# Designing an antibody Fv against a bacterial rhodanese domain-containing protein

Target sequence: MEHISADELHNRVANLSSEDLILDVRSPSEFNEGHIEGAQNTPHEEVTSEVDGLKTYKTVYVHCKMGGRAKMAAEALEGAGLENIVCVSDGGMQRWTDMGWPMVK

Starting Fv, numbered sequentially along each chain: VH: EVQLVESGGGLVQPGGSLRLSCAASGFTSDLSPMHWVRQAPGKGLEWVASILAYVGRTSYADSVKGRFTISADTSKNTAYLQMNSLRAEDTAVYYCAREALDYSDDDDDDGLYLYWGQGTLVTVSS VL: DIQMTQSPSSLSASVGDRVTITCRASQSIYNWLAWYQQKPGKAPKLLIYSSGRLASGVPSRFSGSRSGTDFTLTISSLQPEDFATYYCQQDLPVPPLTFGQGTKVEIK

Predicted complex (target, then binder):
Amino acid sequence: MEHISADELHNRVANLSSEDLILDVRSPSEFNEGHIEGAQNTPHEEVTSEVDGLKTYKTVYVHCKMGGRAKMAAEALEGAGLENIVCVSDGGMQRWTDMGWPMVK
Amino acid sequence: EVQLVESGGGLVQPGGSLRLSCAASGFTSDLSPMHWVRQAPGKGLEWVASILAYVGRTSYADSVKGRFTISADTSKNTAYLQMNSLRAEDTAVYYCAREALDYSDDDDDDGLYLYWGQGTLVTVSS
Amino acid sequence: DIQMTQSPSSLSASVGDRVTITCRASQSIYNWLAWYQQKPGKAPKLLIYSSGRLASGVPSRFSGSRSGTDFTLTISSLQPEDFATYYCQQDLPVPPLTFGQGTKVEIK
């Protein structure tokens, strides 16, 4: 499974297509306070309910606030047989906010 | 808050069998794998086996493949290590371990670390 | 598999000395490295996780740092209770779990 930083995710965002998904595994409350445009929210403890839907994407980028929840969620998804996961395991929305990168509500 | 309690260690003859248990409590998610890690007397730490219980995915070190079986009972939050065809070199303290999130009141994603139990001694000797 | 190369294998130092132990990963593991202390007859005790985060109840004389694939555990002023063996461990979410071979710290 590929691991990237929040900074690398930011570098890739402009080149993502509708075949790619940004999966935000934070709480709905955190997501509603600000998230990456186009991201889907599924709290980390619920990600296994989404396995069949996630298989349809070319690449699923799993991120959270600082990398811990994303790592746990990505492990669970890979364990369930997904082969298209990129884990944002070094930073996340905290880094995004600190850098002032674009967010939506 | 989190606890891992190993049990089932003891003295067994070569060729014998033993079943270890690891009871978990206080973990926020069932998604993280359970691990067995052993330490022979005077030696370093050696990974033995892992299970991702919600899908039953298992992994084994080459040294134990075909002899050891890891399993889980999710209703009891317990992992098991069935050890068959035991050899003298299997003598070790066996630890169970599991990933835990480091929560604070203000931060749901402060860190991820491996939590360890206290260990159970397995001695394989004539 | 990720190989963890830990050095030195042993060292002797005096109370009050600054001690450093290094661990090198065979490939990038980002910040996903833990340090453990183990005393004879005891389970490993977590000191540092995520390469630099101090575990609860661990004295502040312990610190961890990262430069690329090189990781360092530092004890700023060695105490008598710090006699132990120290292990690094990569904690990316892929079995097998991999450990450094250990560093035995002996106090003169």
């Amino acid at each position: 499974m590929e691991h990237i930083s929040a900074d690398e995710l930011h570098n890739r965002v402009a080149n993502l297509s509708s075949e790619d998904l940004i999966l935000d595994v934070r709480s709905p409350s955190e997501f509603n306070e600000g998230h990456i445009e186009g991201a889907q929210n599924t709290p980390h403890e619920e990600v296994t309910s989404e396995v069949d839907g996630l298989k349809t994407y070319k690449t699923v980028y799993v991120h959270c606030k600082m990398g811990g929840r994303a790592k746990m969620a990505a492990e669970a998804l890979e364990g369930a047989g997904l082969e298209n996961i990129v884990c944002v395991s070094d930073g996340g929305m905290q880094r995004w906010t600190d850098m002032g990168w674009p967010m939506v509500k | 808050e989190v606890q891992l309690v190993e049990s089932g260690g003891g003295l067994v003859q070569p060729g014998g069998s033993l079943r270890l248990s690891c009871a978990a409590s206080g973990f926020t998610s069932d998604l993280s794998p359970m691990h067995w890690v052993r330490q022979a007397p005077g030696k370093g730490l050696e990974w033995v086996a892992s299970i991702l219980a919600y899908v039953g995915r298992t992994s084994y070190a080459d040294s134990v493949k075909g002899r050891f079986t890891i399993s889980a009972d999710t209703s009891k939050n317990t992992a098991y290590l069935q050890m068959n065809s035991l050899r003298a070199e299997d003598t070790a303290v066996y630890y169970c371990a599991r990933e835990a999130l480091d929560y604070s009141d203000d931060d749901d994603d402060d860190g991820l670390y491996l939590y360890w139990g206290q260990g159970t001694l397995v001695t394989v000797s004539s | 598999d990720i190989q963890m190369t830990q050095s030195p294998s042993s060292l002797s130092a005096s109370v009050g000395d600054r001690v450093t132990i290094t661990c090198r990963a065979s490939q990038s593991i980002y910040n996903w490295l833990a340090w453990y202390q183990q005393k004879p007859g005891k389970a490993p005790k977590l000191l540092i996780y995520s390469s630099g985060r101090l575990a609860s109840g661990v004295p502040s004389r312990f610190s961890g740092s990262r430069s690329g694939t090189d990781f360092t555990l530092t004890i700023s002023s060695l105490q008598p209770e710090d006699f132990a063996t120290y292990y690094c461990q990569q904690d990316l979410p892929v079995p097998p779990l991999t450990f450094g071979q250990g560093t035995k710290v002996e106090i003169k």

All structures and outcomes here come from computational prediction, not measurement.

## VH L112D and VL W32D

Q: Would VH L112D with VL W32D make predicted binding worse or better?

A: Far worse, with no reliable placement on the target. In the parent sequence, both residues rest against target K71, and VL W32 also touches target G67 and hydrogen-bonds to S89. Small, charged aspartates probably cannot replace that packing.

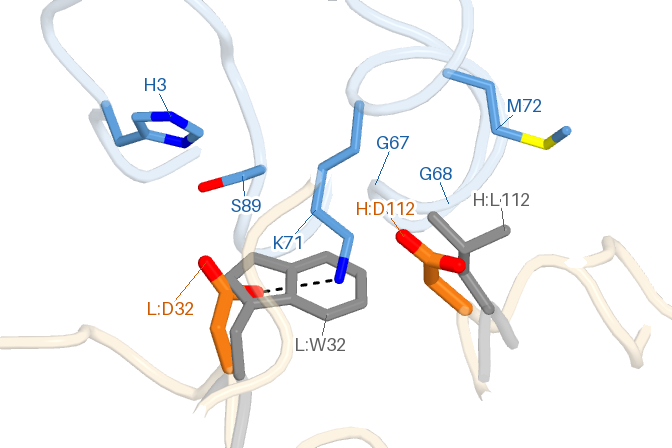
VL W32D and VH L112D (old side chains gray, new orange) with target H3, G67, G68, K71, M72 and S89 (blue). Here and below, any dashes link polar atoms that lie close in one sampled model; the text counts only contacts that most of the models share.

## VH D109Q and VL V94F

Q: What is the expected outcome of VH D109Q with VL V94F?

A: Likely improved, and both enter the parent sequence. VL F94 packs against target E75, which valine only grazes, while VH Q109 loosens contact with target M66. The larger ring may supply the gain, but neither change is isolated here.

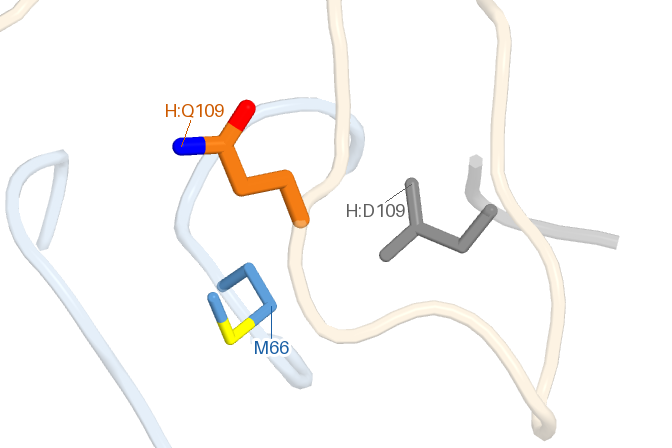
VH D109Q beside target M66, with the old binder overlaid on the new pose.

## VH L101V and VL Y30N

Q: Do VH L101V and VL Y30N help binding?

A: No, predicted binding falls sharply. The shorter VH V101 keeps target G68, R69 and M72 but loses H44, while VL N30 still meets target D90. Reduced reach may matter, though either change could be responsible.

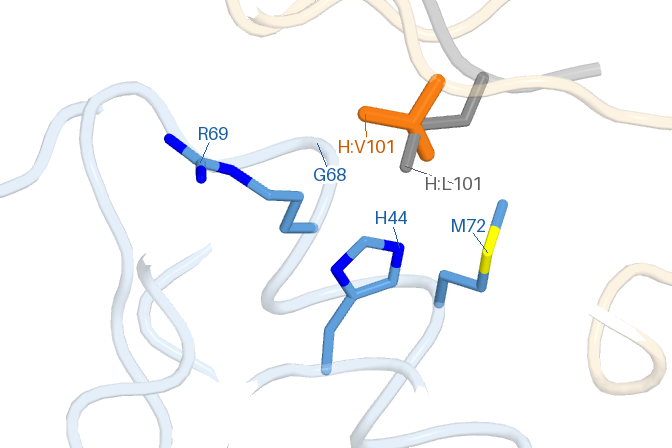
VH L101V with target H44, G68, R69 and M72.

## VH L101D and D105F

Q: Consider VH L101D with VH D105F. Does the pair raise, lower or preserve predicted binding?

A: It lowers it. VH L101 lies against target H44, G68, R69 and M72, whereas aspartate only brushes M72. VH F105 removes a like-charge pairing with target E30 and adds packing against R69, apparently too little to compensate.

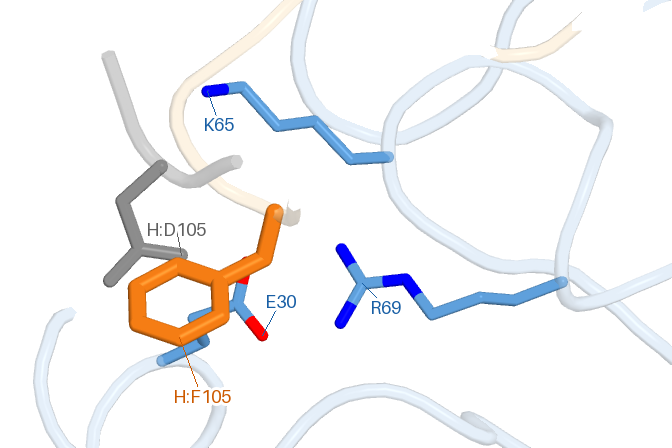
VH D105F with target E30, K65 and R69.

## VL Y30D and W32Y

Q: If we introduce VL Y30D and W32Y, should we expect improvement?

A: No, expect a steep decline, with no dependable bound arrangement. Aspartate would bring negative charge to where VL Y30 meets target D90. Tyrosine may also fail to reproduce VL W32's fit against target G67, G68 and K71 and its hydrogen bond to the S89 backbone.

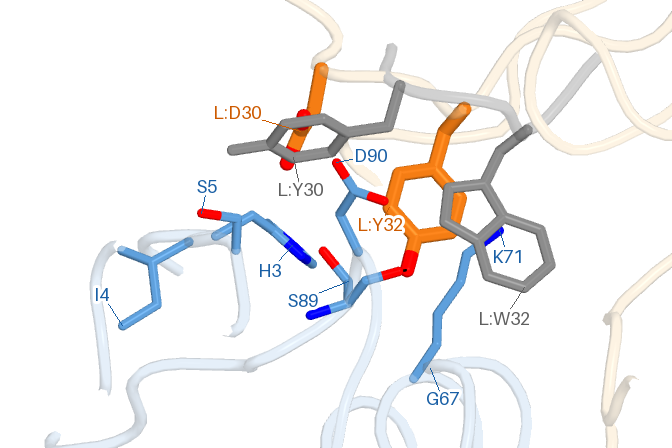
VL W32Y and Y30D with target residues including H3, G67, K71, S89 and D90.

## VH Y103N and VL L92T

Q: Would VH Y103N with VL L92T make binding worse or better?

A: Worse, in the prediction. VH Y103's packing against target H44 and R69 disappears. VL L92 contacts target H3 and K71, but threonine merely skims K71. Both smaller, polar replacements seem to give up useful surface.

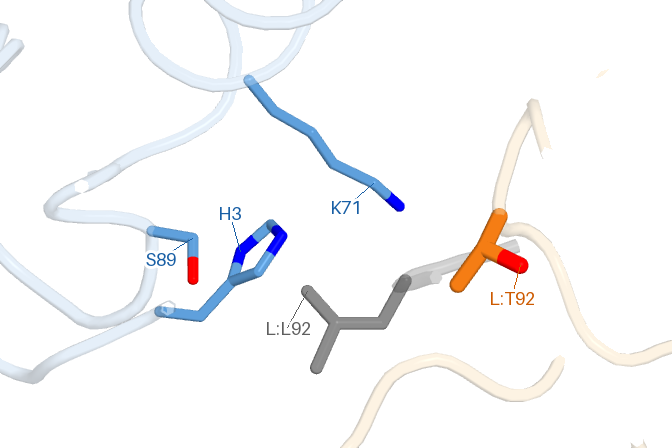
VL L92T with target H3, K71 and S89.

## VH V55T and D107Q, VL N31K and F94K

Q: How are VH V55T and D107Q with VL N31K and F94K expected to fare?

A: Likely much impaired. VH T55 loses target T48, VH Q107 loses a backbone hydrogen bond to target K65, and VL K94 surrenders the ring's packing against target E75. These losses presumably outweigh VL K31's new hydrogen bond to the target M66 backbone.

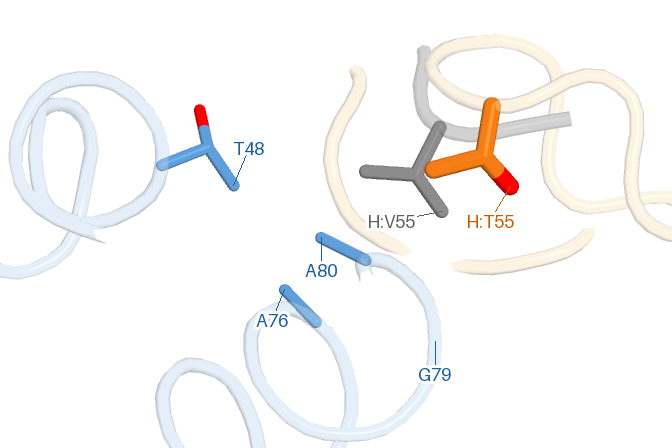
VH V55T with target T48, A76, G79 and A80.

## VH L112I and VL P93S

Q: Do VH L112I and VL P93S strengthen binding?

A: Yes, predicted binding goes up, and both join the parent sequence. VH I112 keeps leucine's contact with target K71 and adds G68. VL S93 lightly touches target H3, where proline has no stable contact. Isoleucine's branching may fit better, although the credit cannot be divided.

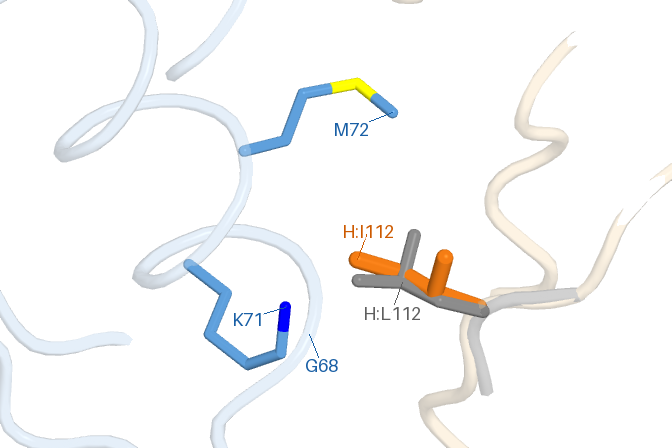
VH L112I with target G68, K71 and M72.

## VL R53Y

Q: Does VL R53Y raise, lower or preserve predicted binding?

A: It roughly preserves it, and the parent sequence keeps arginine. That residue only grazes target M66 and tyrosine makes no lasting contact, suggesting a peripheral position.

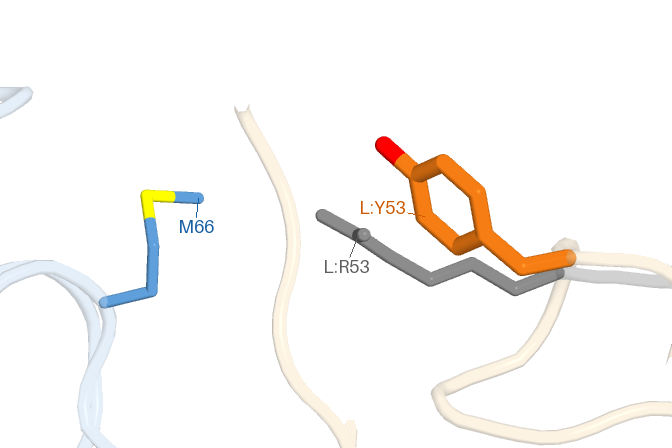
VL R53Y with target M66.

## VH S32G, D105P and D108T, VL L92V

Q: Should we expect improvement from VH S32G, D105P and D108T with VL L92V?

A: No, expect a large decline. VH P105 loses a hydrogen bond to target S27, VH T108 a salt bridge to target K65, and VL V92 a backbone hydrogen bond to target K71. VH position 32 brushes target M72 either way. The combined polar losses are a plausible cause.

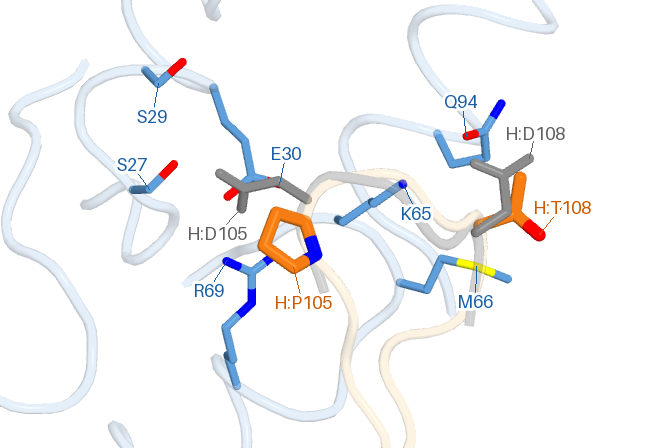
VH D105P and D108T with target residues including S27, E30, K65, M66 and Q94.

## VH Q109D

Q: Would VH Q109D make predicted binding worse or better?

A: Better, so aspartate returns to the parent sequence. Glutamine hardly reaches target M66. Aspartate nestles into that target loop, hydrogen-bonding to the backbone of M66, G67 and G68 and forming a salt bridge with R69. A short, negative side chain appears to suit this site, which suggests the earlier VH D109Q variant owed its gain to VL V94F.

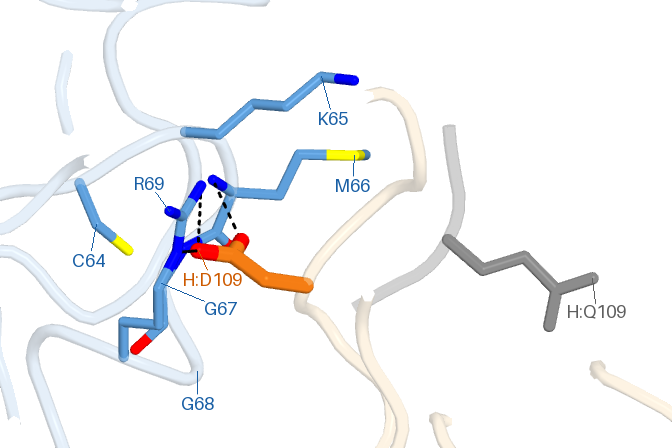
VH Q109D with target C64 through R69, with the old binder overlaid on the new pose.

## VH R57I and VL Y30D

Q: What is the expected outcome of VH R57I with VL Y30D?

A: Likely far weaker binding. VH I57 still touches target G79 but loses arginine's hydrogen bond to its backbone. VL Y30 packs against target I4 and D90 and hydrogen-bonds to the H3 backbone; aspartate trades all this for probable repulsion from D90.

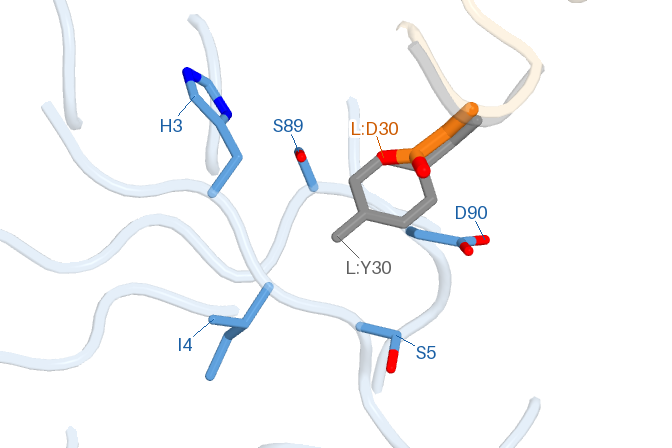
VL Y30D with target H3, I4, S5, S89 and D90.

## VH L101Y, D105K and I112Y, VL L92Q

Q: Do VH L101Y, D105K and I112Y with VL L92Q improve binding?

A: No, predicted binding is far worse, and the Fv cannot be placed reliably. Tyrosines may be too bulky where VH L101 and I112 meet target G68, R69 and K71. VL L92's packing against target H3 is also at stake, while VH D105 has no stable contact to lose.

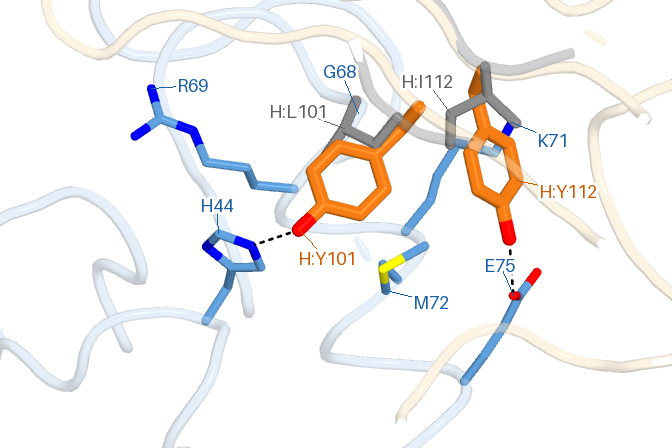
VH L101Y and I112Y with target H44, G68, R69, K71, M72 and E75.

## VH Y54L, G111Y and Y113K, VL D91Y

Q: Consider VH Y54L, G111Y and Y113K with VL D91Y. Do they raise, lower or preserve predicted binding?

A: They raise it, and all four are carried forward. Their own contacts explain little: VH L54 loosens its hold on target T48, VH Y111 just reaches target M66, VH position 113 stays out of contact, and VL Y91 keeps a backbone hydrogen bond to target K71. The benefit may be indirect, since VH E99 gains a salt bridge to target K71 and VH D110 a hydrogen bond to the target K65 backbone.

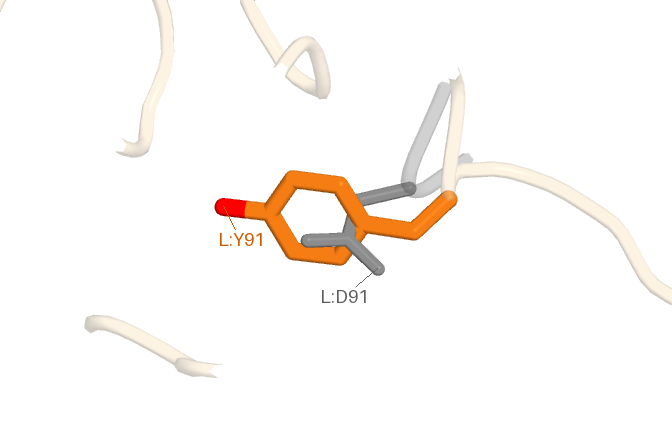
VL D91Y, with no target residue close enough to draw.

## VH D109N

Q: If we introduce VH D109N, should we expect improvement?

A: No, expect no meaningful difference, and aspartate stays. In this parent sequence VH D109 has no lasting contact, and asparagine only grazes target R69. VH D110 now occupies the target loop, which probably makes its neighbor's charge dispensable.

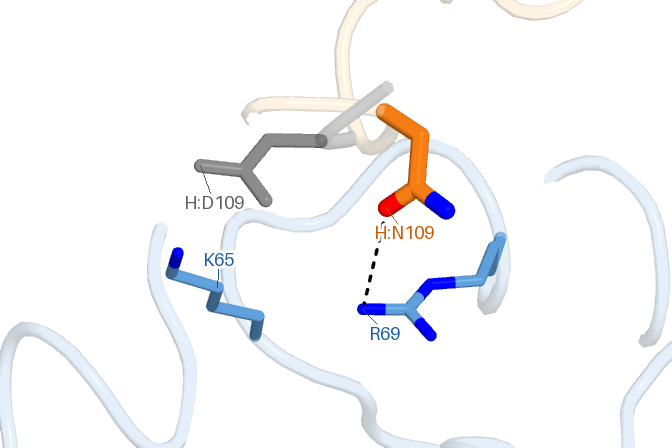
VH D109N with target K65 and R69.

## What this target wants from a binder

The best design carries VH Y54L, G111Y, L112I and Y113K with VL D91Y, P93S and V94F. It has a confidently modelled interface and is predicted to bind far better than the starting Fv.

Final sequence: VH: EVQLVESGGGLVQPGGSLRLSCAASGFTSDLSPMHWVRQAPGKGLEWVASILALVGRTSYADSVKGRFTISADTSKNTAYLQMNSLRAEDTAVYYCAREALDYSDDDDDDYIKLYWGQGTLVTVSS VL: DIQMTQSPSSLSASVGDRVTITCRASQSIYNWLAWYQQKPGKAPKLLIYSSGRLASGVPSRFSGSRSGTDFTLTISSLQPEDFATYYCQQYLSFPPLTFGQGTKVEIK

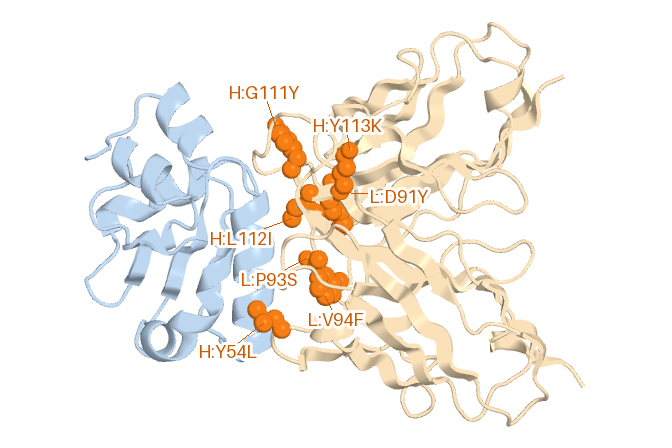
The final complex, with the target pale blue, the binder pale orange and side chains that differ from the start as orange spheres.

The predictions favor an aspartate from the third VH binding loop against target C64 through R69, where it can combine backbone hydrogen bonds with a salt bridge. VH D110 fills that role in the final design, while VH E99 pairs with target K71.

Nearby, they favor medium-sized aliphatic side chains: VH L101 against target H44, G68 and R69, and VH I112 against target G68 and M72. VL supplies aromatic rings, with Y30 on target H3, I4 and D90, W32 on target G67, G68, K71 and S89, and F94 on target E75. Further packing comes from VL L92 on target H3, VH L31 on target H44 and M72, and VH V55 and R57 around target G79.

Most changes come in groups, so individual cautions are tentative. Still, the predictions disfavor acid at VL position 30 beside target D90, replacing VL W32, polar residues at VL position 92, shortening VH L101, and either aspartate or bulky tyrosine at VH positions 101 and 112.